Q: The target is a DUF2271 domain-containing protein: MKYIHITALCLSLASFSCAPTPAEKPEAARSTAATTGITPVSHTVTGKLEVMKFTSSGKEVIVTLQWRDYSNIIDPQVPKWYGDMGRPPAKYVVKSLTVSVDGKGIVIPEANYRYLASQWMNDVKHLGVYKSGNNLNIYVNVGDGAAGWTASYVINPAAGTLVSHQVIDGPEFHNQFAP

The starting minibinder is: MKGYTAKLWKVKRGGETYYYIKIRDPEGYTVKAIRARPLSDIDLEELKKELSEEEFKVLMEVIEEAQ

Backbone model:
């Protein structure tokens, strides 16, 4: 059996990203992810809603990811996607991403997730987190190949602020999710 | 985005090396994605039949750069 998998389907997306932050090298993001992991207190997926709760430095952190169906009215305004394949670019798009620390919301601008999409919505956990120094790297991952992406949101929980955001196109974050 | 583009990733996963290629049209949308292990297992003759000339050109550019 040859190991060639040439499929038009399972992977492909274009995107010319509308990256609101400069692209970071994918290897750097993987290095950071290997530093430490956090085991959530709870982590549930119900349809288009994913909620991850964990404790960090005595604070309760709740991350909520909500998906919605792609809209032919709203979403044509997005100039470039991550997670797209063909036209329409995707079946699902990120509706919202929220983070709270001890009940206080951290502002994550819509511009930092409005271009994130997916072709599938199985009972798959997309959220993860690891600690990097005094910060938390909260990430969203879709897929493990050319059509995949990982979005990173670095939070300073003590300050209650979003420090940085980046998106890594393609499979390079995969090894942190599927050992 | 000026024309068709391609990007190639070389990824080690569980001791194996995978090659992933994504081709985008001039508007930046994905039109083809390919996974291979190893790179020589890509069936270029079949892809030449399936792809437009411009798509195949950018595919070959990234394959040649990876070799």

A: Every structure and outcome discussed here is a computational prediction, not a measurement.

Q: The first step is K22R/R37Q/E55M. Binder Lys22, on strand 2, hydrogen-bonds to the backbone of target Ala146, rests against that residue and pairs with Asp169. Arg37 and Glu55 have no stable target contacts. What happens?

A: The variant is inferior by the score, so the starting design remains the parent sequence. No reliable binding arrangement is predicted. Arginine preserves the charge at position 22, and the setback cannot be assigned to any one replacement.

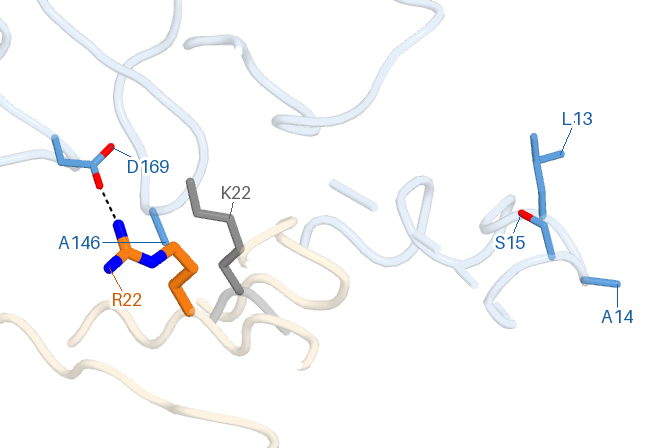
K22R near target Ala146 and Asp169, with the old side chain gray, the new one orange and target residues blue. Throughout, dashed lines are the polar contacts of just the one model drawn; the text goes by what most predictions agree on, which may be fewer bonds.

Q: What about I21K/R35K/L47P? Binder Ile21 grazes target Ala146, while Arg35 on strand 3 and Leu47 in helix 1 make no lasting contact.

A: By the score it is far inferior, and its placement is uncertain. Proline disrupts helices, and lysine puts a charge in place of a hydrophobic strand residue, so the binder's own fold may suffer.

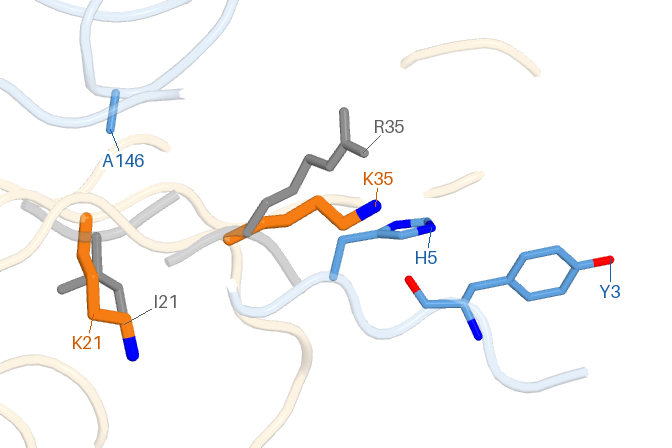
R35K and I21K, overlaid on the parent's pose, with target Tyr3, His5 and Ala146.

Q: Next is K12Q/A33M/L47I. Binder Lys12 brushes target Asn175, Ala33 on strand 3 brushes Leu11 and Ala146, and Leu47 has no steady partner.

A: This is inferior by the score. Met33 packs against target Met85, Ala146 and Ala147, but the binder shifts, and its Thr30 loses both its packing on Met85 and its backbone hydrogen bond to Gly86. The larger side chain may push that loop away.

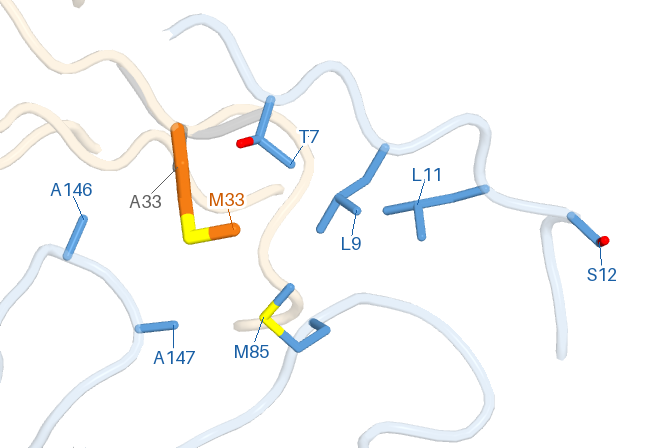
A33M with target Met85, Ala146 and Ala147.

Q: How does Y18R/Y29F/E55M fare? Binder Tyr29, in a loop, lies against target Arg87 and Pro89. Tyr18 on strand 2 and Glu55 in helix 2 have no stable contacts.

A: It is superior by the score and becomes the parent sequence. The binder repositions, and Arg18 forms a salt bridge with target Glu27. Phe29 keeps the same packing without a hydroxyl, and Met55 stays clear of the target. The new charge pair is a plausible reason, though it is not isolated.

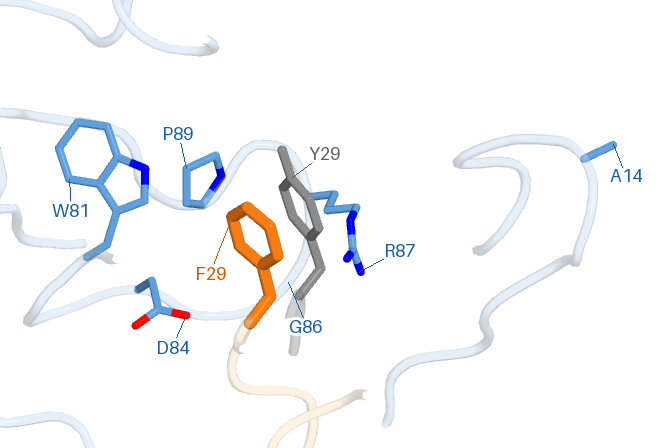
Y29F with target Arg87 and Pro89.

Q: And E16K/T30A/E65K? Binder Thr30, in the loop, hydrogen-bonds to target Asp84, packs on Asp84 and Met85, and shares a backbone hydrogen bond with Gly86. Neither glutamate holds a target contact.

A: The result is far inferior by the score. The binder moves, leaving Ala30 without stable contacts, and neither new lysine finds a partner. The loop's detachment probably matters, but the two charge reversals could contribute as much as the alanine.

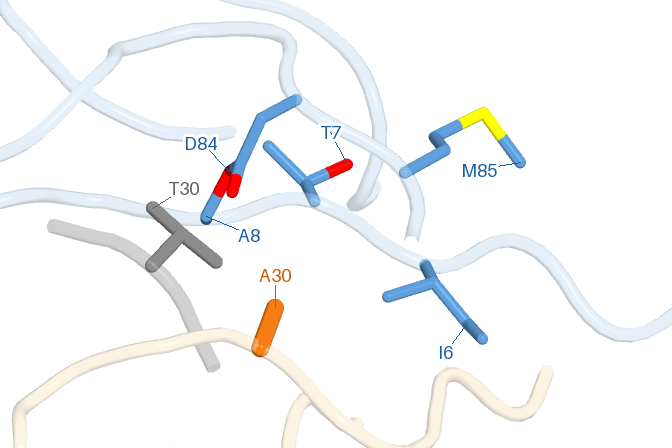
T30A with target Asp84 and Met85.

Q: Consider R13Y/K22R/K32Q. Binder Arg13, on strand 1, rests on target His174. Lys22 engages Ala146 and Asp169, and Lys32 skims Ile6 and Met85.

A: That combination is inferior by the score. In a shifted arrangement, Tyr13 and Gln32 make only glancing contacts. Arg22 keeps the salt bridge to target Asp169 but lacks the hydrogen bond and packing at Ala146, so thinner contact may explain the decline.

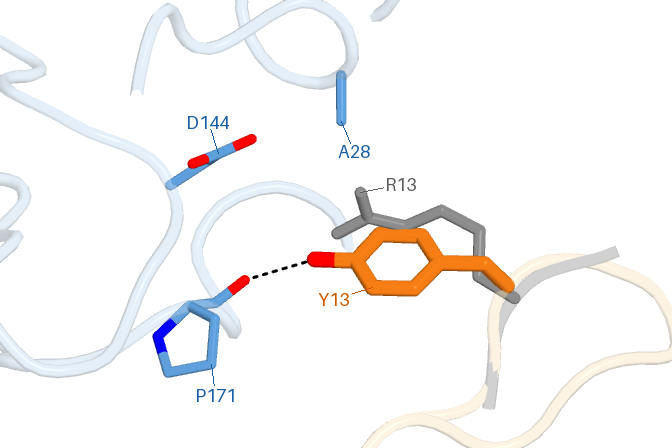
R13Y, with the parent overlaid on the new pose, near target Ala28, Asp144 and Pro171.

Q: What comes of V11E/I34E/E50D? Binder Val11, on strand 1, packs against target Pro171. Ile34 has no steady contact, and Glu50 just reaches Ile6.

A: It is far inferior by the score, with no dependable placement. A carboxylate is a poor match for proline's nonpolar ring, and two added negative charges may be unwelcome near an acidic target surface.

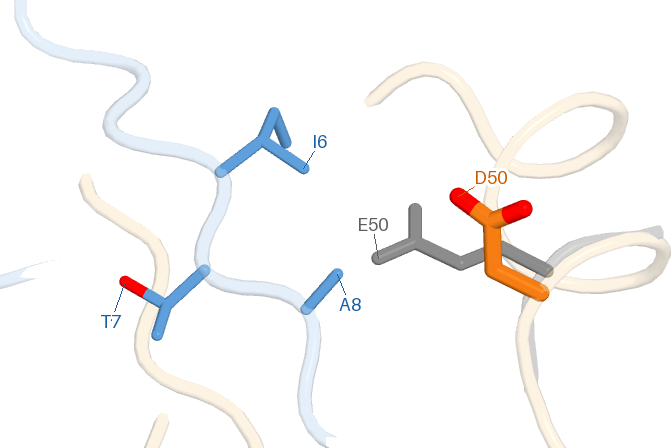
E50D, overlaid on the parent's pose, with target Ile6, Thr7 and Ala8.

Q: Then V11T/R35M/R37L. Binder Val11 sits on target Pro171, Arg35 lightly touches Glu24, Glu27 and Asp144, and Arg37, in a loop, has no regular partner.

A: By the score this is far inferior. The binder shifts, with Thr11 still on Pro171 and neither Met35 nor Leu37 holding a contact. Removing two positive charges near the acidic patch is a likely cost, though threonine's polarity may also count.

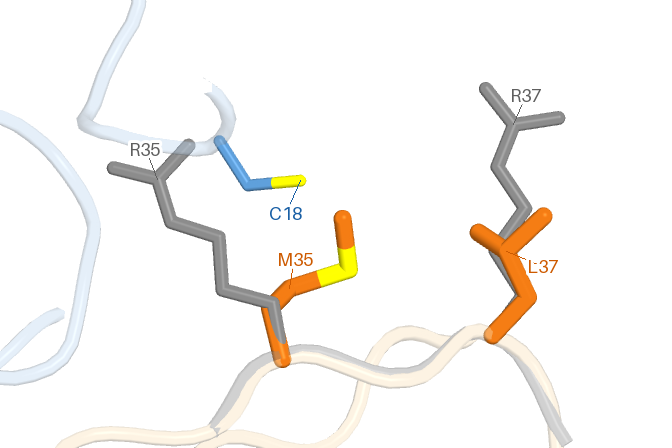
R35M and R37L, with the parent overlaid on the new pose, near target Cys18.

Q: What about Y20S/K22R/T30A? Binder Tyr20, on strand 2, covers target Gly145, Ala146 and Pro171. Lys22 engages Ala146 and Asp169, and Thr30 holds the stretch from Asp84 to Gly86.

A: This variant is superior by the score and is the new parent sequence. Ser20 hydrogen-bonds to target Glu24 and packs on Gly145. Arg22 keeps the Ala146 packing and Asp169 salt bridge. Ala30 retains the loop's packing and its backbone bond to Gly86, which needs no threonine hydroxyl.

As the binder resettles, its Trp9 and Arg18 gain hydrogen bonds to the backbones of target Asp169 and Asp144, respectively. Binder Arg24 leaves Asp169 but escapes the like charge of Lys80, and Phe29 loses Pro89. The small serine may permit this new fit. K22R and T30A both appeared in inferior variants, so their value may depend on the accompanying replacements.

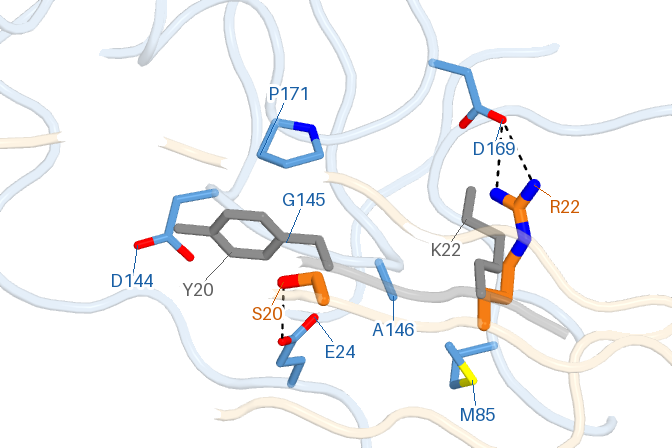
Y20S and K22R with target Glu24, Gly145, Ala146, Asp169 and Pro171.

Q: Next is K7Y/F29Y/K32T. Binder Lys7, on strand 1, pairs with target Asp169, Phe29 lies on Arg87, and Lys32 grazes Thr21 and Met85.

A: It proves far inferior by the score, and no clear binding arrangement emerges. Tyrosine cannot supply Lys7's salt bridge, which is one possible cause.

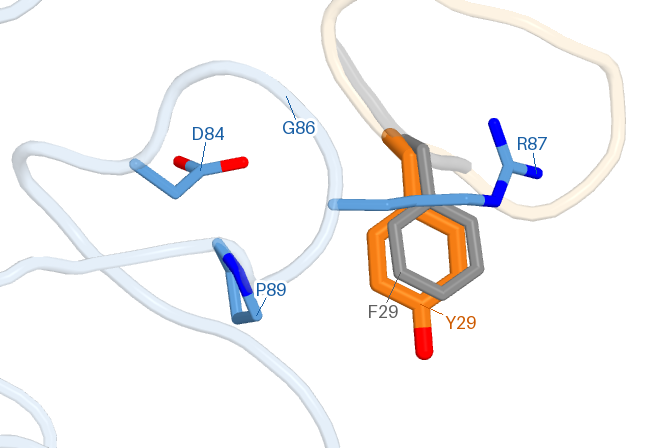
F29Y, overlaid on the parent's pose, with target Gly86, Arg87 and Pro89.

Q: How about R18K/R22Y/F29M? Binder Arg18 bridges target Glu27 and Asp144, also packing on Asp144 and bonding to its backbone. Arg22 contacts Ala146 and Asp169, and Phe29 contacts Arg87.

A: Far inferior by the score, with the binder's position unresolved. Lysine offers fewer hydrogen-bonding options than arginine, tyrosine removes a charge facing Asp169, and methionine lacks a flat ring to lay against Arg87. Any of these could contribute.

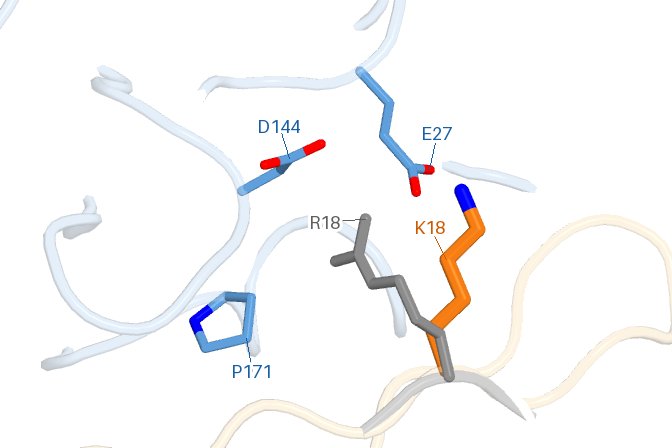
R18K, overlaid on the parent's pose, with target Glu27, Asp144 and Pro171.

Q: And R22N/I34L/R35Y? Binder Arg22 contacts target Ala146 and Asp169, and Ile34 brushes Glu24. Arg35 now packs on Glu24, forms salt bridges with Glu24, Glu27 and Asp144, and bonds to the backbone of Lys25.

A: The variant is far inferior by the score and has no trustworthy placement. Neutral side chains replace arginines at two acidic sites, so lost charge pairing is the likeliest explanation.

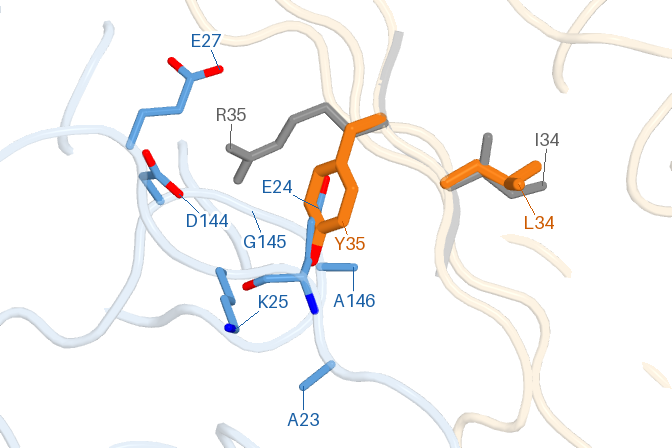
R35Y and I34L, overlaid on the parent's pose, with target Glu24, Lys25, Glu27 and Asp144.

Q: What happens with R22N/R24N/R35H? Binder Arg22 pairs with target Asp169, Arg24 on strand 2 with Asp84, and Arg35 with the acidic cluster around Glu27.

A: By the score it is far inferior, again without a settled position. Asparagine is neutral and histidine is mostly uncharged at neutral pH, so the binder probably loses salt bridges at three sites together.

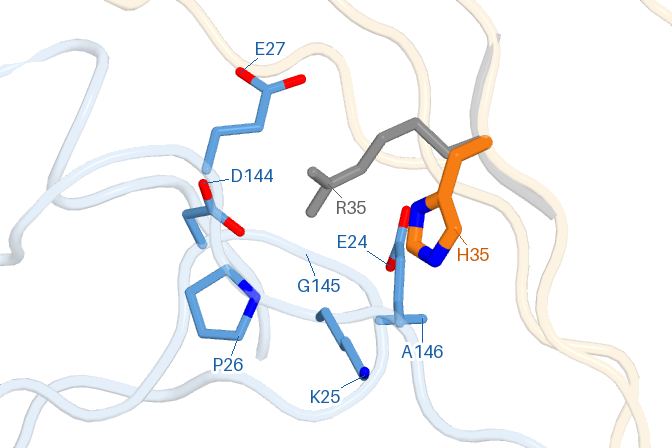
R35H, overlaid on the parent's pose, with target Glu24, Lys25, Glu27 and Asp144.

Q: Consider K7Y/S20N/I34Y. Binder Lys7 pairs with target Asp169, Ser20 bonds to Glu24 and packs on Gly145, and Ile34 skims Glu24.

A: This is far inferior by the score, and the complex is poorly defined. The Lys7 charge is gone, and larger residues at 20 and 34 might crowd Glu24. Both variants containing K7Y fare badly, but neither tests it alone.

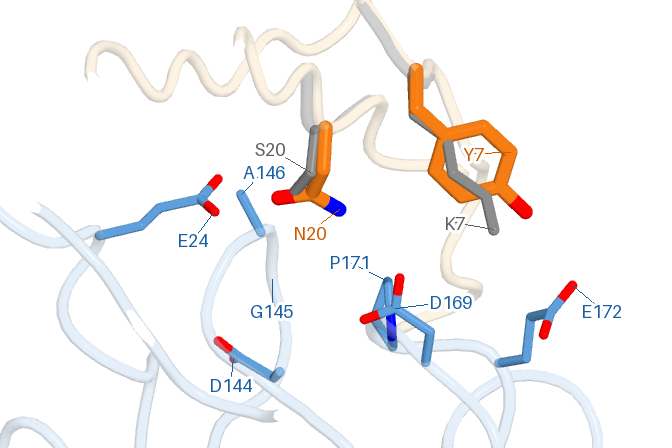
S20N and K7Y, overlaid on the parent's pose, with target Glu24, Gly145 and Asp169.

Q: What about R18Y/R22K/F29Y, which restores three starting residues? Binder Arg18 engages target Glu27 and Asp144, Arg22 engages Ala146 and Asp169, and Phe29 rests on Arg87.

A: It comes out far inferior by the score. Tyr18 bonds to the Asp144 backbone but forms neither salt bridge. Lys22 regains its hydrogen bond to Ala146, and Tyr29 packs on Gly86 and Arg87. The binder shifts, costing Trp9 its bond to target Asp169 and Ala33 its packing on Met85. Since positions 22 and 29 keep their partners, the missing charge at 18 is the leading suspect.

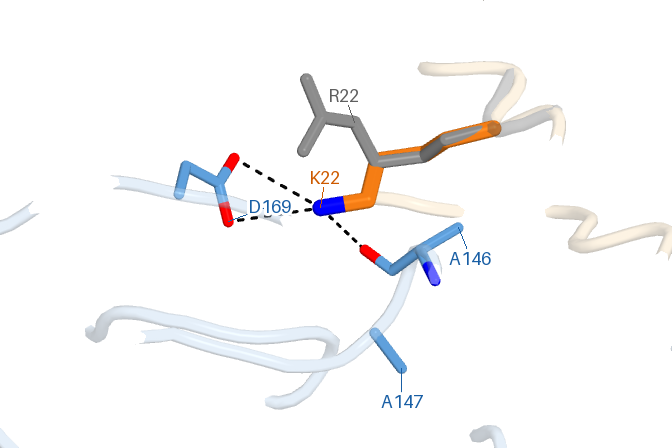
R22K, with the parent overlaid on the new pose, near target Ala146, Ala147 and Asp169.

Q: And K10S/V31L/A33W? Binder Lys10 has no stable contact. On strand 3, Val31 grazes target Thr21, Met85 and Arg87, and Ala33 packs on Met85.

A: It is far inferior by the score, with no reliable placement. Tryptophan may be too bulky where alanine already reaches Met85, which would fit the earlier setback with methionine at position 33.

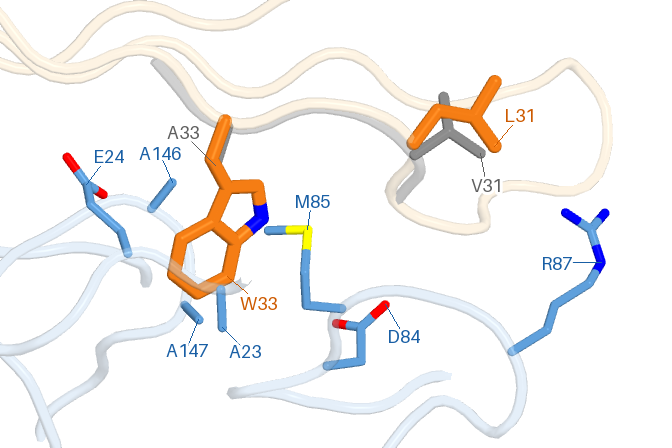
A33W and V31L, overlaid on the parent's pose, with target Met85, Arg87 and Ala146.

Q: Which design is best overall?

A: The one from step 9, carrying Y18R/Y20S/K22R/Y29F/T30A/E55M. It is far superior to the start by the score, and its interface is predicted with confidence.

Its sequence is: MKGYTAKLWKVKRGGETRYSIRIRDPEGFAVKAIRARPLSDIDLEELKKELSEEMFKVLMEVIEEAQ

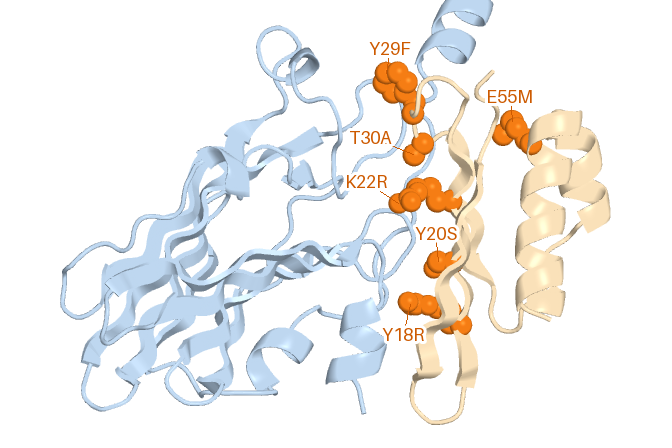
The whole final complex, with the target pale blue, the binder pale orange and side chains that differ from the start as orange spheres.

Q: What does this target want from a binder?

A: The predictions favor positive side chains facing its acidic loops and strand. Binder Arg18, Arg35 and Arg37 serve the patch formed by target Glu24, Glu27 and Asp144. Binder Lys7 and Arg22 pair with Asp169, and Arg24 with Asp84. The charges reverse at target Arg87, which pairs with binder Asp25 and Glu27.

They also favor nonpolar packing: binder Trp9 across target Ala146 and Asp169 to Glu172, Val11 on Pro171, and an aromatic ring at 29 on Arg87. Small residues suit the close approaches, with binder Ser20 at target Gly145, and Ala30 and Ala33 at Met85, preserving the backbone bond from position 30 to Gly86.

They argue against neutralizing the paired lysine and arginines, making position 11 polar, enlarging position 33 or putting proline in helix 1. Because replacements always come in groups, each individual preference remains an inference.